# Substitutions in a minibinder against a dinitrogenase iron-molybdenum cofactor biosynthesis domain-containing protein

Target, from Eubacteriales: MSNSVSQAQPTLVIDCCSNRIRIHRRTLHLLGDPEYVQILINPTTRCIALRSSTDKRAERIHWNAIGEKQCCEFYSKYLIRQIRKVLFDVDTKQAYRIMGQFVAREELVYFCADKAVSISNYKEELE

Starting binder: MSKKEELEEFFLKNVEVWVPEVPEDVSEEEAPVYGQYWPSQTPEGKKKLNEYIDLLEKEGFSDEELDEIFDSLYDEARKRYEASQ

Folding the sequences together gives this model.
């Protein structure tokens, strides 16, 4: 019997038009409610990893700012440029959702580009 | 020094690489994480790189030209990392 919550199915949303990524609160909970995360790109395997971190130089999670959408957002032209290169032939006017997998011994979630789906209609439904 | 050269020097000096140590009992689900090379930048580094990208766009660099610059920088960073191992 599967878990009623889609375990190990955290999501990452990539919005190329806005140069933004979104990390759903559930993904952060799987990482152990970290104060910091590293956003890592592996161009060889075409994966994105979110890794729990204690390094103050990593991306700080502003827990008090997670609002109605239950996510945190990061904006970076550089990061999106990296992500575009691993996400095959993306339409830069669309957003993409990637389902990830949690790897507990590394305290990370990884998102492989071959799982990315366009969500322009989905994103509008979510707001 | 040109803004392109400044970006290139900054990138190579400040790129961080993390390669996880491969455990002996790696599962098929975990395998894509291991034996991999992840060039990365800190949030402060990404912010500086964003500023350089803005400046190069103002100088007329195309999206394709910027892609070529970063492709070359990634290749060089990877080579330097491998040489240091």
């Amino acid at each position: 019997m599967s878990n009623s919550v889609s375990q190990a199915q955290p999501t990452l949303v990539i919005d190329c038009c806005s140069n933004r990524i979104r990390i759903h609160r559930r993904t952060l909970h799987l990482l152990g409610d970290p104060e910091y995360v590293q956003i890592l790109i592996n161009p060889t395997t075409r994966c994105i990893a979110l890794r729990s971190s204690t390094d103050k130089r990593a991306e700080r999670i502003h827990w008090n700012a997670i609002g109605e959408k239950q996510c945190c957002e990061f904006y970076s032209k550089y990061l999106i440029r990296q992500i575009r290169k691993v996400l095959f032939d993306v339409d830069t006017k669309q957003a993409y959702r990637i389902m990830g997998q949690f790897v507990a011994r590394e305290e990370l979630v990884y998102f492989c580009a071959d799982k990315a789906v366009s969500i322009s209609n989905y994103k509008e439904e979510l707001e | 020094m040109s803004k392109k050269e400044e970006l290139e020097e900054f990138f190579l000096k400040n790129v961080e690489v993390w390669v996880p140590e491969v455990p002996e009992d790696v599962s098929e689900e975990e395998a894509p994480v291991y034996g991999q090379y992840w060039p990365s930048q800190t949030p402060e580094g990404k912010k500086k790189l964003n500023e350089y990208i803005d400046l190069l766009e103002k100088e007329g660099f195309s999206d394709e030209e910027l892609d070529e610059i970063f492709d070359s920088l990634y290749d060089e960073a990877r080579k330097r990392y491998e040489a240091s191992q």

Every structure and binding outcome here is computed, and none has been measured.

## Trial 1: Y34E

What happens when Tyr34, in a binder loop, becomes glutamate?

Prediction: Y34E underperforms the starting design by a wide margin in silico. Tyr34 packs against and hydrogen-bonds to the target's Glu106, whereas glutamate only grazes target Asn42. The pose shifts, and binder Pro32 and Val33 lose contacts. An acid is probably a poor neighbour for Glu106, which carries the same charge.

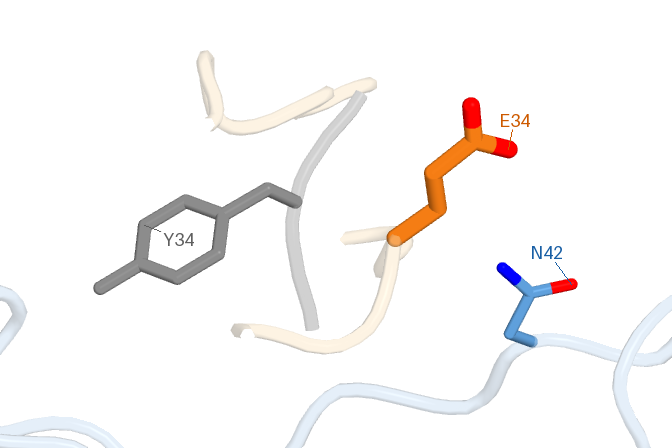
Y34E near target Asn42, with the old binder laid onto the new pose; the old side chain is gray, the new one orange and the target blue. Dashes in these pictures mark polar contacts in a single prediction; the description keeps to bonds found in a majority of the models.

## Trial 2: W18L

How does leucine compare with tryptophan in the binder's first strand?

Prediction: W18L is predicted to weaken binding. Trp18 lies across the target's Leu40, Arg51 and Leu108, while leucine reaches only Arg51. It is still hydrophobic, but appears too small to cover this patch.

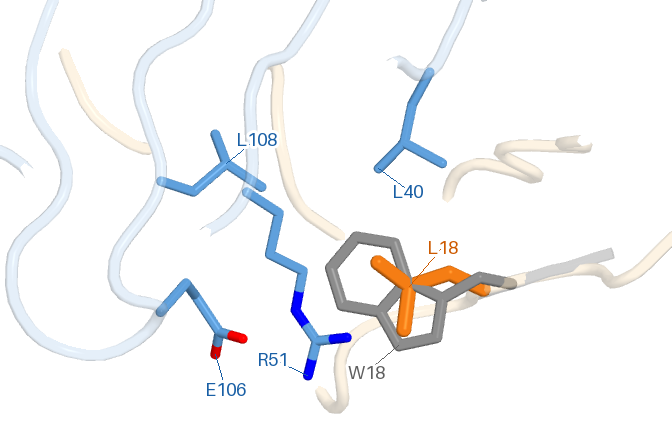
W18L with target Leu40, Arg51, Glu106 and Leu108.

## Trial 3: W38K/L49V

What follows from lysine in the binder's second strand and valine in its second helix?

Prediction: The pair underperforms in silico. Trp38 hardly meets target Ile41, while Lys38 pairs backbones with it and hydrogen-bonds to target Gln82. Val49, like leucine, packs on target Tyr78. However, binder Lys46 loses Tyr78, and binder Asn50 loses its hydrogen bond to target Ser76. These losses may outweigh the gains, though neither substitution can be singled out.

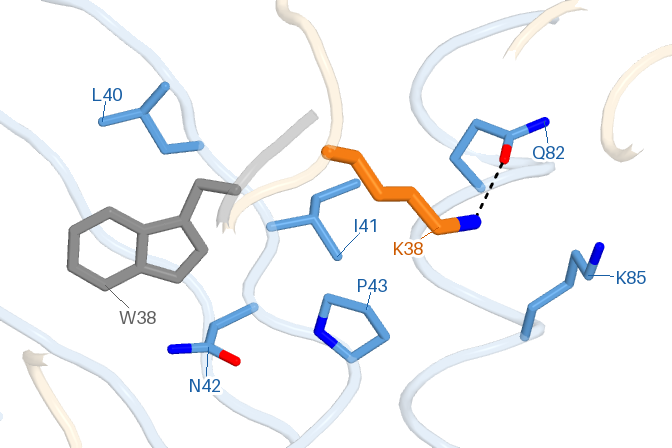
W38K with target Ile41, Pro43 and Gln82.

## Trial 4: L66Y

What does tyrosine do in place of Leu66, in the binder's third helix?

Prediction: Modelled binding weakens sharply. Leu66 rests against target Arg81, and with tyrosine no reliable pose emerges. The position may need leucine's particular size and shape, but there are no trustworthy new contacts to confirm this.

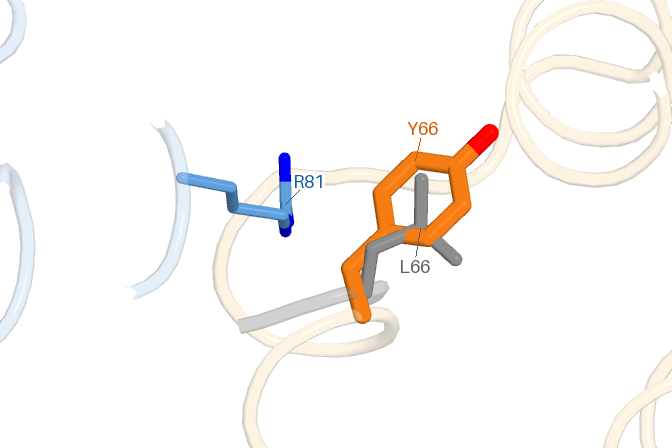
L66Y with target Arg81.

## Trial 5: W38F

How does phenylalanine fare at binder position 38?

Prediction: W38F outperforms the starting design in silico and becomes the running best. Where tryptophan made only glancing contact, Phe38 forms a backbone hydrogen bond with target Ile41 and packs on target Pro43. Binder Ser40 also pairs with target Ile39. The smaller ring may let the binder's strand settle along the target's. Lys38 paired with Ile41 too, so that bond alone does not guarantee a gain.

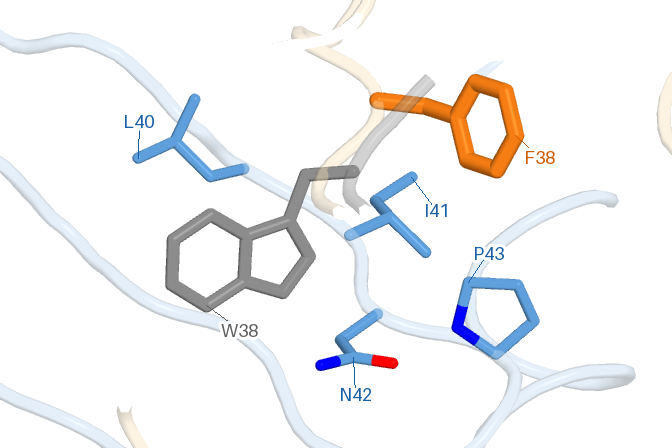
W38F with target Leu40, Ile41, Asn42 and Pro43.

## Trial 6: S40T

With Phe38 carried forward, what is the effect of threonine further along that strand?

Prediction: S40T is expected to weaken binding. Threonine keeps serine's hydrogen bonds and packing with target Ile39 and adds a contact with target Leu79. The contacts do not explain the decline.

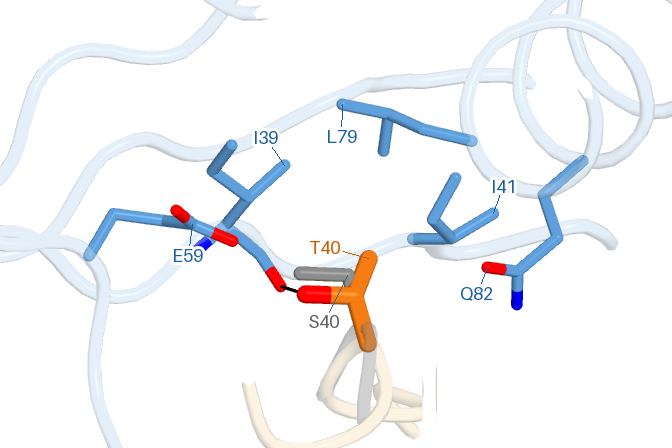
S40T with target Ile39 and Leu79.

## Trial 7: V33S/D63E

What comes of serine in the binder's loop and a longer acid in its third helix?

Prediction: Together they fall far below the running best in silico. Val33 packs on target Leu108 and Tyr110, but the small, polar serine keeps only Tyr110. Glu63 retains aspartate's salt bridge to target Arg81 and adds Arg84, while giving up a backbone hydrogen bond to Arg81. Either loss could contribute.

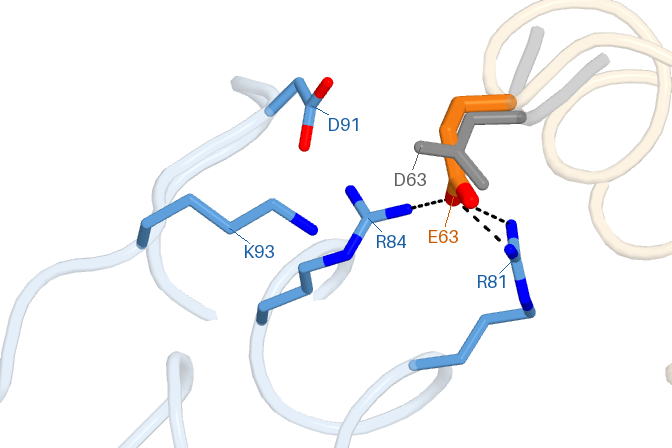
D63E with target Arg81 and Arg84.

## Trial 8: Y37N

How does the binder respond to asparagine just before its second strand?

Prediction: Y37N underperforms in silico. Tyr37 spreads over the target's Leu40, Ile41, Asn42 and Ala49, and asparagine loses Ile41 and Ala49. This largely nonpolar surface probably suits a broad ring better than a short amide.

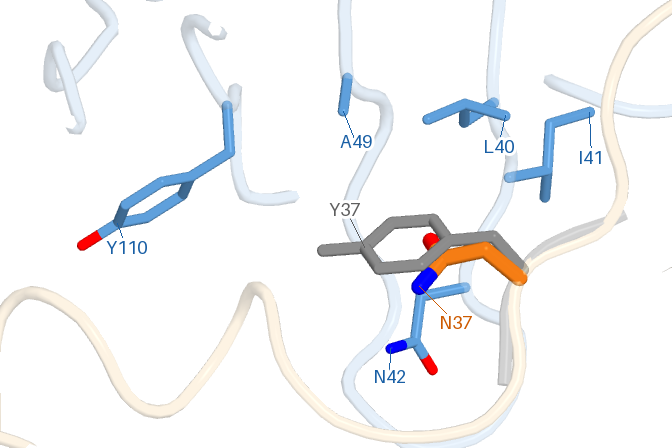
Y37N with target Leu40, Ile41, Asn42 and Ala49.

## Trial 9: P32D/F38M

What if the binder takes aspartate at loop position 32 and methionine at strand position 38?

Prediction: Computed binding is much weaker. Pro32 only brushes target Thr45 and Tyr110, while aspartate makes a backbone hydrogen bond to Thr45 and touches target Cys112. Met38 stays paired with target Ile41 but loses Pro43, and binder Glu30 loses its salt bridge to target Arg105. A looser loop, the missing ring or both may be responsible.

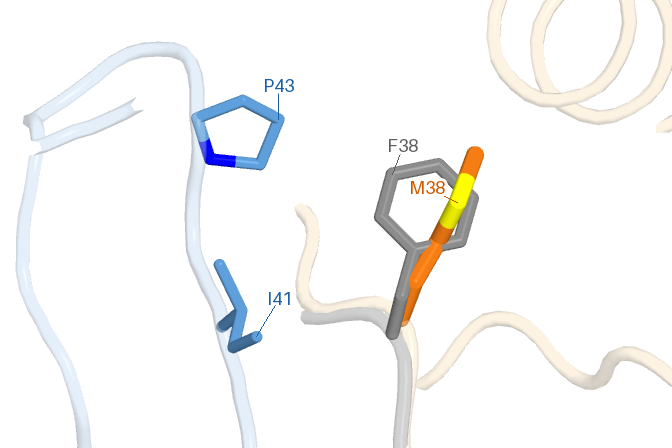
F38M with target Ile41 and Pro43.

## Trial 10: L66K

What does lysine bring to binder position 66?

Prediction: L66K is predicted to weaken binding severely. As with tyrosine, leucine's packing on target Arg81 gives way to a model with no dependable pose. Repulsion from Arg81 is possible, but tyrosine is uncharged, so losing leucine's fit is the simpler shared explanation.

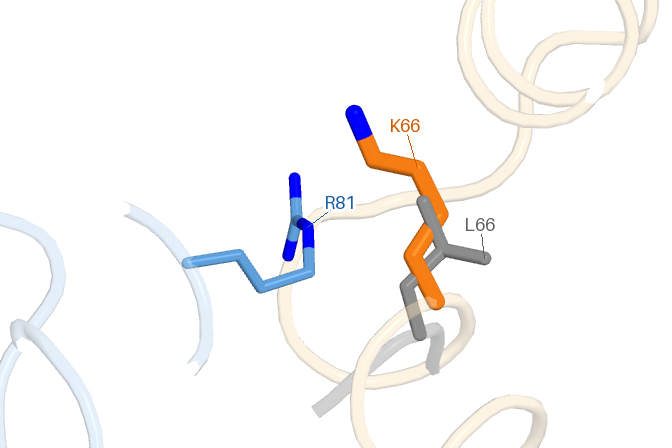
L66K with target Arg81.

## Trial 11: Y34E

How does glutamate at binder position 34 behave now that Phe38 is present?

Prediction: It again underperforms heavily in silico. Tyrosine's hold on target Glu106 disappears, and glutamate finds no stable partner. Binder Glu30 also loses its salt bridge to target Arg105. Tyr34 thus seems important with either residue at position 38.

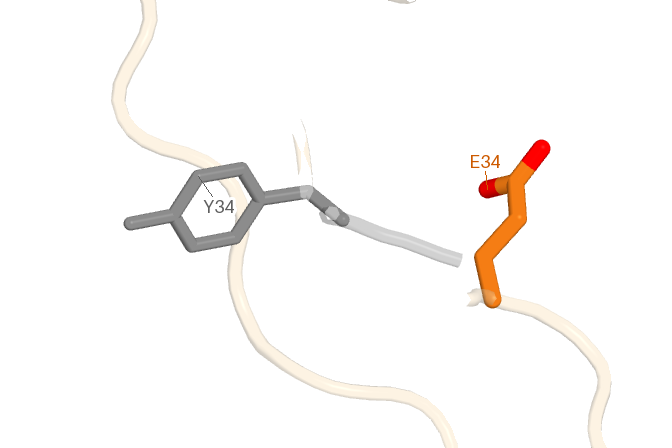
Y34E, with the old binder laid onto the new pose and no target residue close enough to draw.

## Trial 12: L49D

What happens with aspartate at position 49 of the binder's second helix?

Prediction: A large loss of binding is expected. Aspartate touches target Tyr78, as leucine does, but binder Lys46 no longer packs there. Pressing a charge against an aromatic ring probably costs it favorable contact with water while offering little in return.

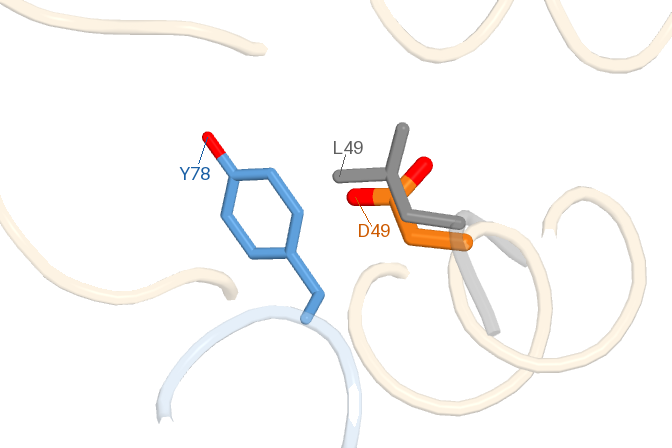
L49D with target Tyr78.

## Trial 13: P39L/Q41F

What results from leucine in the binder's second strand and phenylalanine in the following loop?

Prediction: P39L/Q41F is predicted to strengthen binding and becomes the running best. Pro39 packs on target Leu40, whereas Leu39 forms a backbone hydrogen bond with target Ile41, plausibly helped by the backbone NH that proline lacks. Phe41 keeps glutamine's contact with target Tyr78 and offers it an aromatic partner.

The strand seems to slide, since binder Phe38 takes over the surface that Tyr37 covered, and binder Gln36 gains a hydrogen bond to target Asn42. The two substitutions cannot be credited separately.

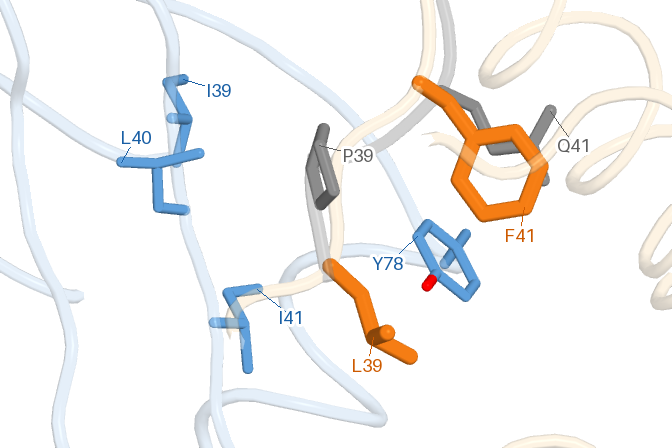
P39L/Q41F with target Ile39, Leu40, Ile41 and Tyr78.

## Trial 14: V33I/F41E

With Phe38, Leu39 and Phe41 carried forward, how do isoleucine at 33 and glutamate at 41 fare in the binder's loops?

Prediction: The pair greatly underperforms in silico. Ile33 keeps target Tyr110 but trades Leu108 for Val103. Glu41 abandons the ring of target Tyr78 and only skims target Glu59, a like charge. Losing that aromatic packing is a plausible cause, although the isoleucine may also contribute.

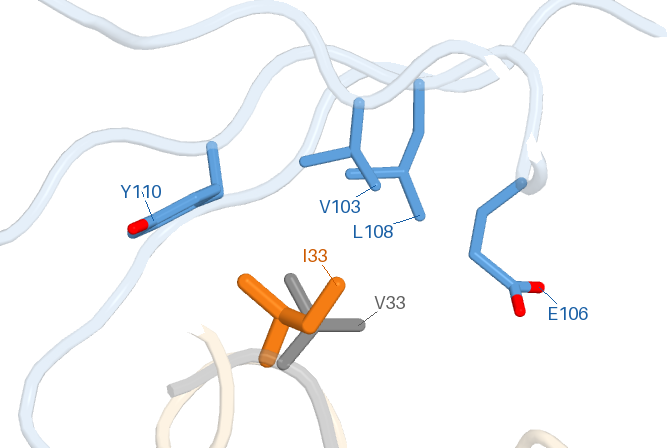
V33I with target Val103, Leu108 and Tyr110.

## Trial 15: V33S/Y74W

What is the effect of serine at binder position 33 alongside tryptophan in the third helix?

Prediction: Modelled binding weakens. Ser33 again loses target Leu108. Tyr74 hydrogen-bonds to target Asn42 and packs on Asn42, Pro43 and Thr44, while tryptophan packs on Ile41, Pro43 and Gln82 without that bond. The added bulk apparently does not make up for what the pair gives away.

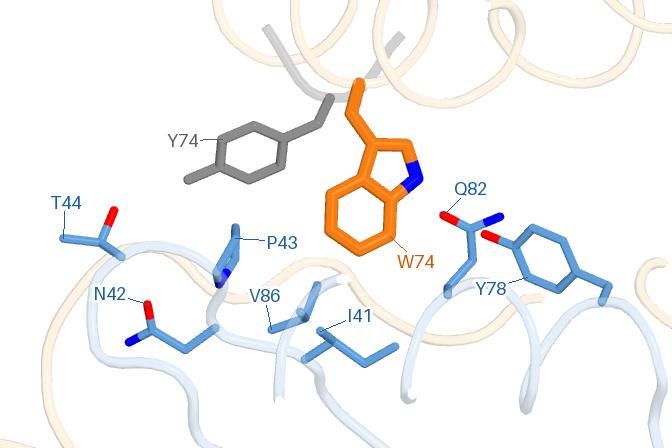
Y74W with target Ile41, Asn42, Pro43, Thr44 and Gln82.

## Trial 16: L66A/Y74W

What if the same tryptophan is paired with alanine at binder position 66?

Prediction: This combination trails the running best by a long way in silico. Unlike leucine, alanine scarcely reaches target Arg81. Trp74 again loses target Asn42, though it now hydrogen-bonds to target Tyr78, and binder Phe11 loses its packing on Tyr78. The steeper drop fits the earlier sensitivity of Leu66, although alanine is not tested alone.

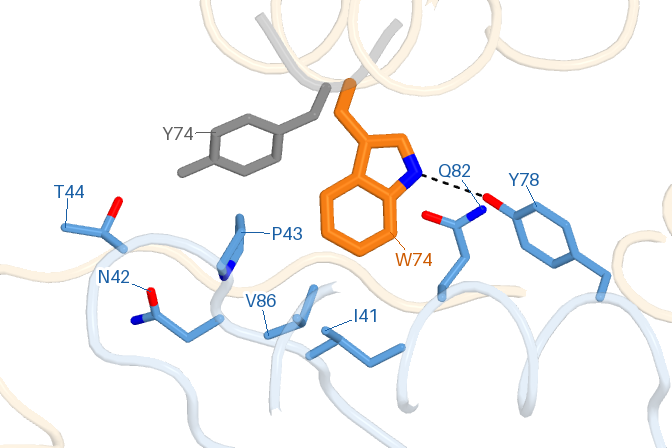
Y74W with target Asn42, Pro43, Tyr78 and Gln82.

## Trial 17: E29T/P43I

How do threonine in the binder's loop and isoleucine at the start of its second helix affect the design?

Prediction: Computed binding is essentially unchanged, and the running best stays. Thr29 preserves glutamate's packing on target Gln101 and its backbone hydrogen bond to Tyr110, which needs no particular side chain. Ile43 packs on target Ala58 and Glu59 as proline does, and adds a backbone hydrogen bond to Arg57. Binder Gln36 loses contacts, perhaps offsetting that gain.

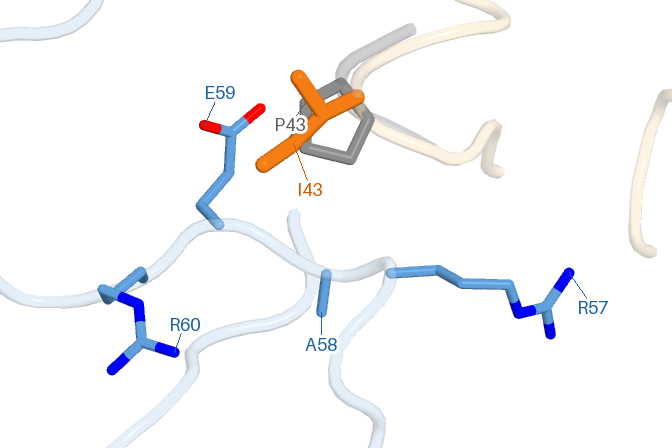
P43I with target Arg57, Ala58 and Glu59.

## What this target wants

The best design overall carries W38F/P39L/Q41F and far outperforms the start in silico, with a confidently modelled interface.

Final binder: MSKKEELEEFFLKNVEVWVPEVPEDVSEEEAPVYGQYFLSFTPEGKKKLNEYIDLLEKEGFSDEELDEIFDSLYDEARKRYEASQ

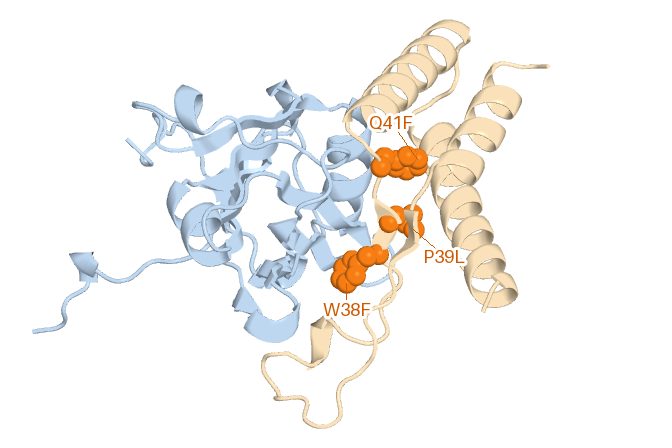
The final complex, with the target pale blue, the binder pale orange and the side chains that differ from the start as orange spheres.

The predictions favor a binder strand that pairs with target Ile41, with phenylalanine at binder position 38 and, as a pair, Leu39 and Phe41. They favor nonpolar side chains around target Tyr78, supplied by binder Phe11, Phe41, Leu49, Ile53 and Phe70.

Binder Trp18 and Val33 cover target Leu108 and its surroundings, while binder Tyr34 and Tyr74 combine ring packing with hydrogen bonds to target Glu106 and Asn42, respectively. Binder Leu66 sits against target Arg81 and fares badly in every replacement tried. Acidic binder residues 54, 57, 63, 67 and 71 meet the target's basic Lys77, Arg81, Arg84 and Lys85, though none is tested alone.

The predictions argue against acids at binder positions 34 and 49, and probably 41, as well as leucine at 18 and threonine at 40. Asparagine at 37 is also disfavored, at least before the strand rearranges. Positions 29 and 43 appear more tolerant. Above all, a new hydrogen bond or salt bridge is no assurance of better predicted binding when existing packing is lost.